Scientist: The target is the allosteric domain of the aspartate carbamoyltransferase regulatory chain from Bacillota.

Its sequence is: MLNINSITNGIVIDHISPGNGIKIYYMLELDKADYTVALIMNAQSKKHGCKDMIKIENVLDLDLTALGVMDSNITINLIKDERISEKINLELPHHVEGVLECNNPRCVSTSERNIVHRFSLVDKEKRLYKCDYCDHLYNVED

The starting antibody Fv, numbered sequentially along each chain, is: VH: EVTLKESGPALVKPTQTLTLTCTFSGFFNVWVLGGIGWIRQPPGKALEWLANIYAKDRKYYNPSLKNRLTISKDTSKNQVVLTMTNMDPVDTATYYCARLDNDVMRVWGQGTMVTVSS VL: DIQMTQSPSSLSASVGDRVTITCLASEDIYDFLAWYQQKPGKAPKLLIYAADTLQSGVPSRFSGSGSGTDYTLTISSLQPEDFATYYCQQFFSYPLTFGGGTKVEIK

Predicted complex (target, then binder):
Amino acid sequence: MLNINSITNGIVIDHISPGNGIKIYYMLELDKADYTVALIMNAQSKKHGCKDMIKIENVLDLDLTALGVMDSNITINLIKDERISEKINLELPHHVEGVLECNNPRCVSTSERNIVHRFSLVDKEKRLYKCDYCDHLYNVED
Amino acid sequence: EVTLKESGPALVKPTQTLTLTCTFSGFFNVWVLGGIGWIRQPPGKALEWLANIYAKDRKYYNPSLKNRLTISKDTSKNQVVLTMTNMDPVDTATYYCARLDNDVMRVWGQGTMVTVSS
Amino acid sequence: DIQMTQSPSSLSASVGDRVTITCLASEDIYDFLAWYQQKPGKAPKLLIYAADTLQSGVPSRFSGSGSGTDYTLTISSLQPEDFATYYCQQFFSYPLTFGGGTKVEIK
């Protein structure tokens, strides 16, 4: 039985699809954090199946807006004084950086090593993004 | 709810640098799902976007202002600072800060009027 | 840069009137459009985002519609508190740009 302490103040990223927790961990650079982070993989969900979860204590400067493009099931719980202060369902961000990769072999972002991959949302309903460098279109699945 | 208040000088002489501070409160963490932006409005004229700042110092500037703008944040103080160099009388305006969600100004400060004159 | 052209620049209307304001983008903005209300001496207030989504606390008489380059704000039955200047804003690409505004005045 795995026992993980509750957090006092911070953020719980919940309902992460199994396998996406580690990707989110690195995307948010949590391996470089100087605050306490717990990554829980394949936890049992009270409803059904398994989930990944990330608990983050005492964080100030963290950008979660890109998570909406990574996993549509994610719930963000803001914790204050050991209580959920706010529960947020994510919307698709207008711009994303470093989360998606363009696979057009003629795109400058695929041929140059230090270029940050950038995409812009062009259809919210279809979850369709455009590469900012070559205008190639990508559908982002759930 | 997030509240925002702009502070800075009401009068600035031409060529001087304007420094404005946006102080916000009443929200757990503005940076988690958003950021802070600055917008100005000359008297009787339309709104003009100046700059946005998000978490991890992700910054965007209006290119028409030719590197006159610098935006920075102090997350521990819930403050964002806008600096605008080489002020000119045409820069006379009310300056607003706003809480951003996906580049939409969800909540606006009351604004601070800045007059640039000799 | 995406230019936002708002029309009319002003209009006069009576309480109870249906009011329509239009906003034209110089290129497709994919429904990334917001509408703001500004009363004299006050900061703007968000009414509608993503072209048609009503901000919480905004009366249902306000609605947004449109797609592509053509967008519309409608006030179905004008109230005394609705006399204000209205601005559209695109948030599809930088720089973020606003329309020139539409002043709604009492007849």

Colleague: All structures and binding changes here are computed rather than measured, with each variant judged by how a prediction model scores its interface.

Scientist: What does heavy Y60K, in CDR-H2, do in the first round?

Colleague: It is predicted to be helpful and becomes the baseline. The tyrosine only grazes target Glu97, and the lysine has no stable partner in this model. Some contacts even disappear, including the salt bridge from heavy Arg58 to target Asp63, so the contacts do not explain the gain.

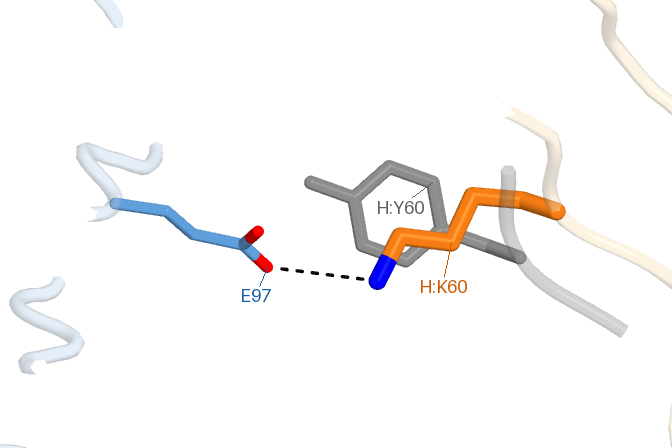
Heavy Y60K near target Glu97, with the old side chain gray, the new one orange and target residues blue. Throughout, dashed lines are the polar contacts of just the one model drawn; the description keeps to bonds found in a majority of the models.

Scientist: What about light F92H, in CDR-L3?

Colleague: It is predicted to be harmless, and the baseline stays. Histidine gives up the phenylalanine's contact with target Ser120 but keeps the hydrogen bond to target His95. That bond uses the antibody's backbone, which may be why the side chain can change.

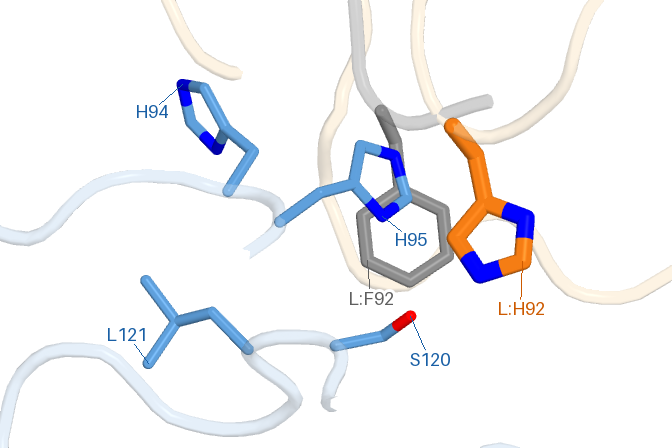
Light F92H with target His94, His95, Ser120 and Leu121.

Scientist: And light L96P, further along that loop?

Colleague: Predicted affinity rises, so the mutation joins the baseline. Neither leucine nor proline steadily touches the target. Elsewhere, heavy Asn102 gains hydrogen bonds to the backbone of target Leu92 and His94, and heavy Thr75 meets target Asp61. Proline restricts backbone motion, so it may act indirectly by shaping the loops.

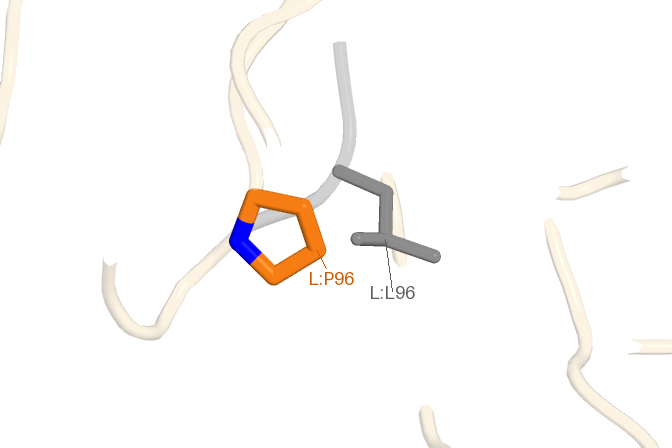
Light L96P, with no target residue close enough to draw.

Scientist: How does heavy F28A, in CDR-H1, compare?

Colleague: It is about level by the score and is not kept. Phenylalanine rests against target Leu78 and Lys80, while the small alanine only brushes target Leu78, Ser85 and Glu86. The contacts just gained by heavy Asn102 and Thr75 also vanish, and it is unclear why these losses cost so little.

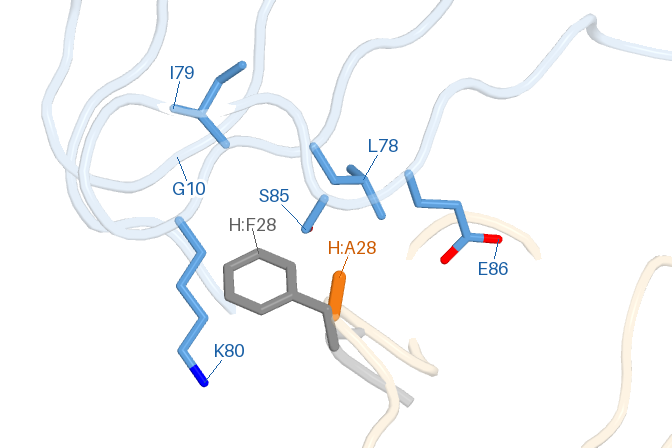
Heavy F28A with target Leu78, Lys80, Ser85 and Glu86.

Scientist: What happens with light Y30M, in CDR-L1?

Colleague: Predicted affinity falls, so tyrosine stays. Both side chains lie against target Val122, but light Phe92 loses target Ser120 and heavy Phe28 loses target Leu78. A flexible methionine may support the surrounding fit less well than a rigid ring.

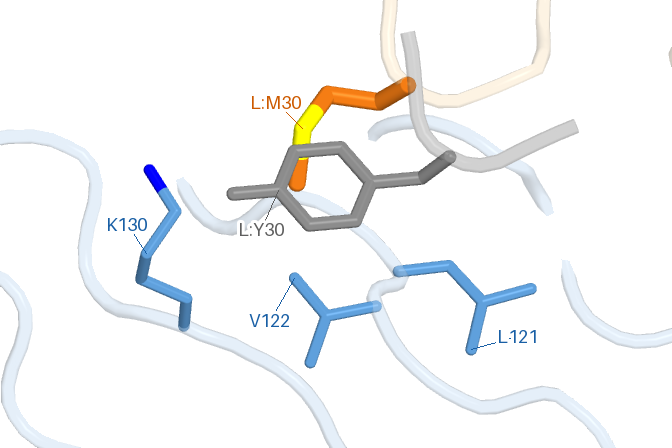
Light Y30M with target Leu121, Val122 and Lys130.

Scientist: The next round is heavy W31Q, in CDR-H1. How does it fare?

Colleague: It is far inferior by the score and is dropped. Tryptophan only skims target Leu60, Leu62 and Asp63, whereas glutamine sits against target Leu60 and Asp61 and hydrogen bonds to the Leu60 backbone. However, heavy Asn29 loses its own bond to that backbone, heavy Val32 loses its backbone pairing with target Leu64, and heavy Phe28 leaves target Leu78. The bulky tryptophan may hold the loop in a shape that lets its neighbours engage.

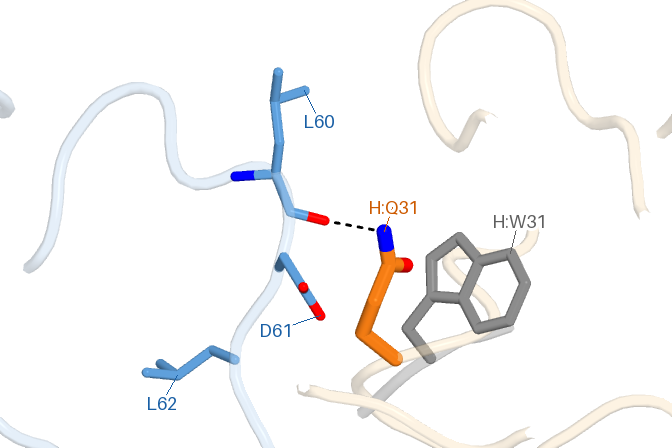
Heavy W31Q with target Leu60, Asp61 and Leu62.

Scientist: Back in CDR-L1, what does light Y30N do?

Colleague: It is predicted to be harmful, and the baseline stands. Asparagine still reaches target Val122, but the hydrogen bonds from light Phe92 to target His95 and from heavy Asn102 to target Leu92 are lost. A greasy replacement and a polar one both fall short, suggesting that the ring's size or shape matters beyond simply touching the valine.

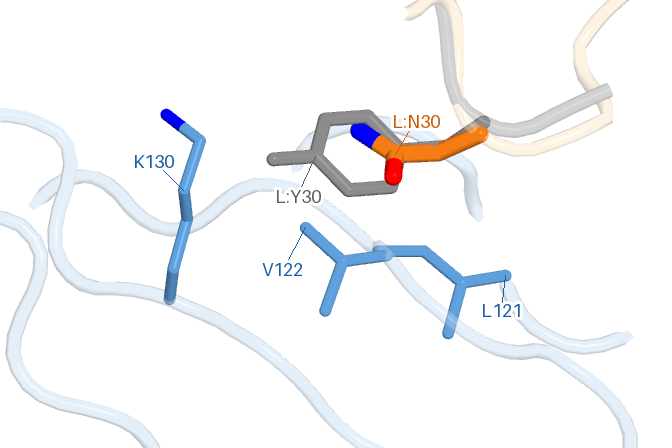
Light Y30N with target Leu121, Val122 and Lys130.

Scientist: And heavy L33Y, in CDR-H1?

Colleague: Predicted affinity holds about steady, so leucine remains. Tyrosine keeps the contacts with target Thr65 and Ile88, reaches target Leu90 and hydrogen bonds to the backbone of target Glu91. Light Tyr94 also meets target His95, while heavy Ala55 leaves target Leu62. This largely hydrophobic patch seems to accept a ring without rewarding it.

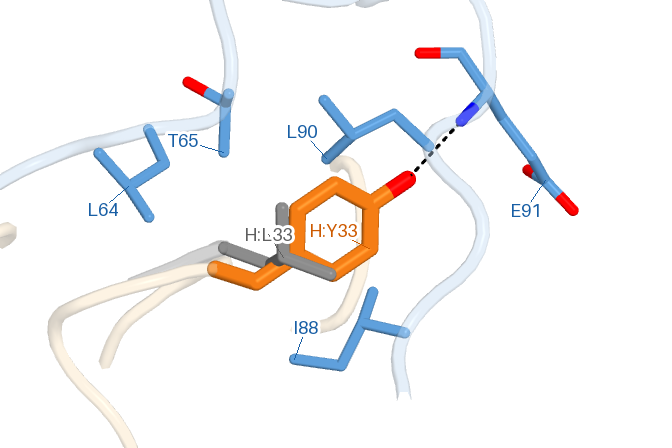
Heavy L33Y with target Thr65, Ile88, Leu90 and Glu91.

Scientist: What comes of light Y94R, in CDR-L3?

Colleague: The variant is inferior by the score and is set aside. Tyrosine lightly touches target His95, while arginine finds no lasting partner. Heavy Asn102 loses its bonds to the target backbone, and heavy Lys60 loses a salt bridge to target Glu97 that is present in this baseline. A long, charged side chain here may unsettle the neighbouring heavy loops.

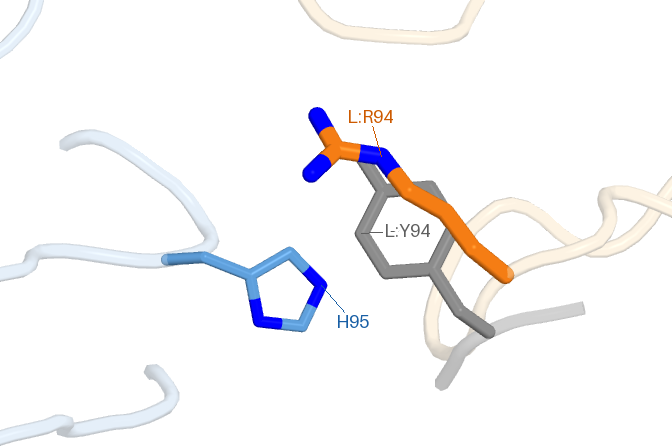
Light Y94R with target His95.

Scientist: What if heavy K60E reverses that lysine's charge?

Colleague: The mutation is predicted to be harmless, though it is not adopted. Lysine pairs with target Glu97 but also sits near the like-charged target Arg118, so attraction and repulsion may offset each other. Glutamate has no steady contact, while heavy Phe27 and Phe28 pick up target Lys80 and Ile88, respectively. The first round's gain may therefore owe more to removing tyrosine than to adding positive charge.

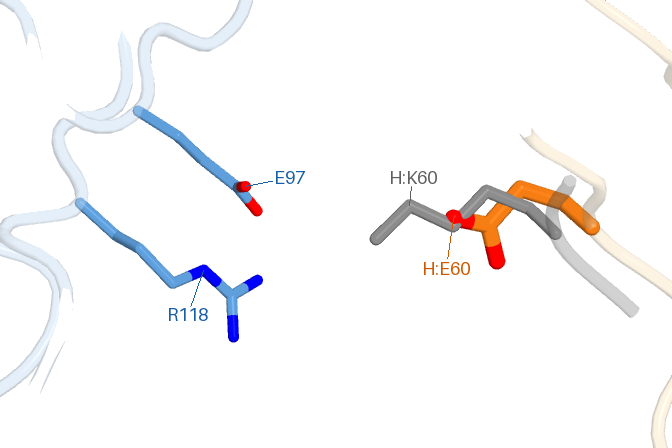
Heavy K60E with target Glu97 and Arg118.

Scientist: How about light F92Q?

Colleague: By the score it is roughly equal, leaving the baseline unchanged. Glutamine sheds the ring's contacts with target Ser120 and Val122 but retains the backbone hydrogen bond to target His95. As with histidine, this suggests that the phenyl ring is dispensable.

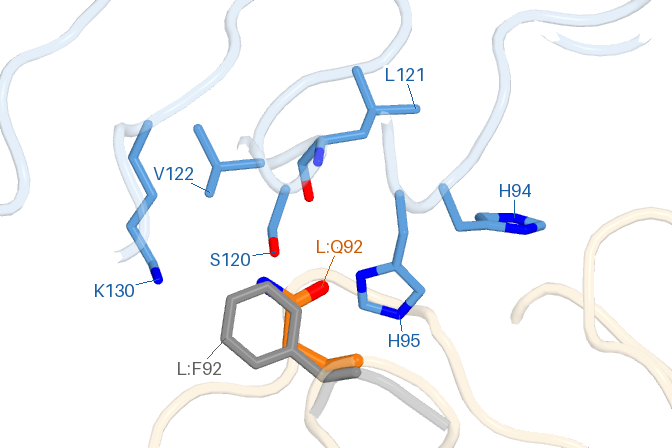
Light F92Q with target His95, Ser120 and Val122.

Scientist: What does heavy K56R do in CDR-H2?

Colleague: Predicted affinity hardly moves, and lysine stays. Both residues bond to target Asp61 through their backbone. Arginine adds a salt bridge to target Glu29 and a hydrogen bond to the backbone of target Leu28. Such polar contacts may only repay the cost of shedding water and immobilising a long side chain.

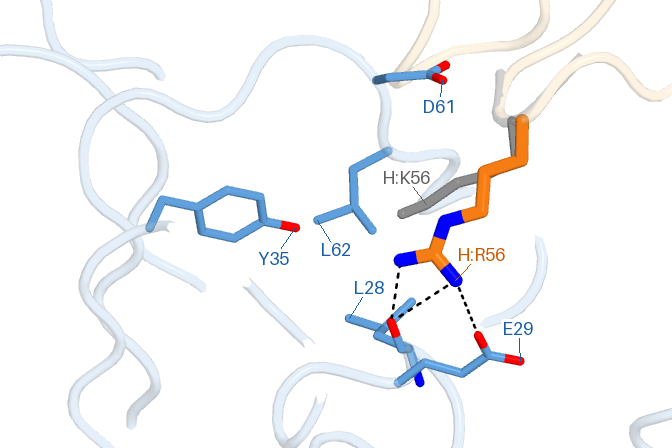
Heavy K56R with target Leu28, Glu29 and Asp61.

Scientist: This round combines heavy K60R with light F92H. What is the result?

Colleague: The pair is superior by the score, and both enter the baseline. Arginine keeps the salt bridge to target Glu97 and now lies against target Arg118 despite their like charges, as flat guanidinium groups can. Histidine keeps the backbone bond to target His95 while releasing target Ser120 and Val122. In addition, heavy Asp103 touches and hydrogen bonds to target His95, and heavy Lys56 settles against target Asp61. Light F92H alone is neutral on an earlier baseline, but heavy K60R is never tried alone, so the credit belongs to the pair.

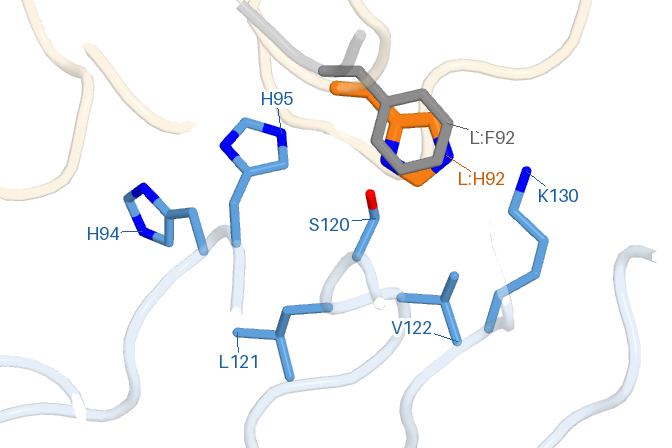
Light F92H with target His94, His95, Ser120 and Val122.

Scientist: And light F91V, next door in CDR-L3?

Colleague: Predicted affinity falls, so phenylalanine is retained. It lies against target His94 and bonds through its backbone to target His95, whereas valine scarcely reaches either. The newly gained packing of heavy Lys56, Arg60 and Asp103 also goes. Valine is probably too short to replace a broad ring against histidine.

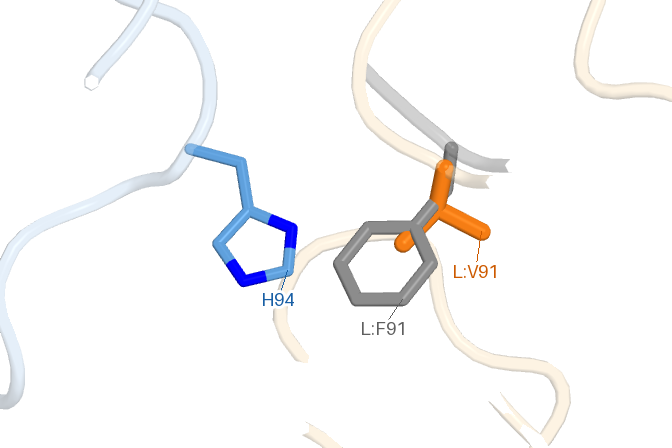
Light F91V with target His94.

Scientist: How does heavy L33Y behave on this baseline?

Colleague: Again it is predicted to be harmless and is not carried forward. Tyrosine adds target Leu90 to the leucine's contacts with target Thr65 and Ile88. Backbone pairing with target Leu62 shifts from heavy Val32 to heavy Trp31, and heavy Asn29 loses its bond to target Leu60, so gains and losses may cancel.

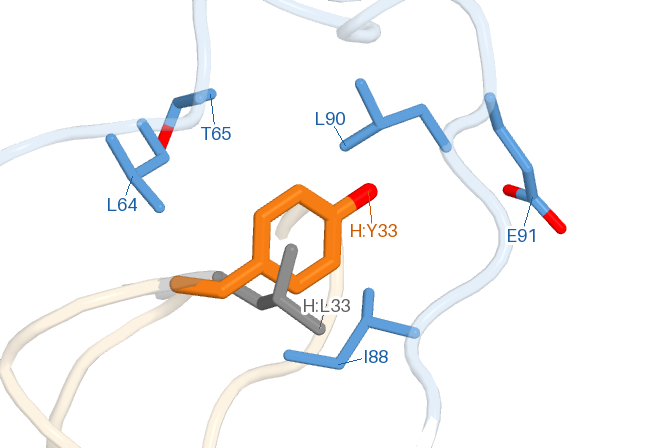
Heavy L33Y with target Leu64, Thr65, Ile88 and Leu90.

Scientist: Which design is best overall?

Colleague: The one carrying heavy Y60R, light F92H and light L96P relative to the start. It is far superior to the start by the score, and its interface is predicted with confidence.

Its sequence is: VH: EVTLKESGPALVKPTQTLTLTCTFSGFFNVWVLGGIGWIRQPPGKALEWLANIYAKDRKRYNPSLKNRLTISKDTSKNQVVLTMTNMDPVDTATYYCARLDNDVMRVWGQGTMVTVSS VL: DIQMTQSPSSLSASVGDRVTITCLASEDIYDFLAWYQQKPGKAPKLLIYAADTLQSGVPSRFSGSGSGTDYTLTISSLQPEDFATYYCQQFHSYPPTFGGGTKVEIK

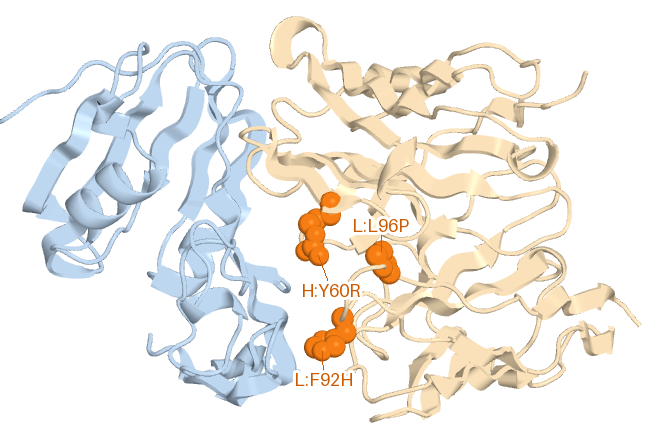
The whole final complex, with the target pale blue, the antibody pale orange, and heavy Y60R, light F92H and light L96P as orange spheres.

Scientist: So what does this target want from a binder?

Colleague: The predictions favor a hold on two regions. Along target Leu60 to Thr65, heavy Asn29 and Val32 bond to the backbone, heavy Lys73 and Arg58 offer positive charges to target Asp61 and Asp63, and heavy position 33 takes leucine or tyrosine. Around target His94, His95 and Val122, the favored arrangement has aromatic light Tyr30, Phe32, Phe91 and Tyr94, with polar heavy Asn102 and Asp103 supplying hydrogen bonds. The predictions also favor light Pro96 behind the interface, and heavy Arg60 beside target Glu97 in combination with light His92.

They disfavor returning to tyrosine at heavy 60, trading the rings at light 30, 91 and 94 for the nonaromatic residues tried, and above all replacing heavy Trp31 with glutamine. A residue that hardly meets the target may still support its neighbours, while extra contacts alone need not raise predicted affinity.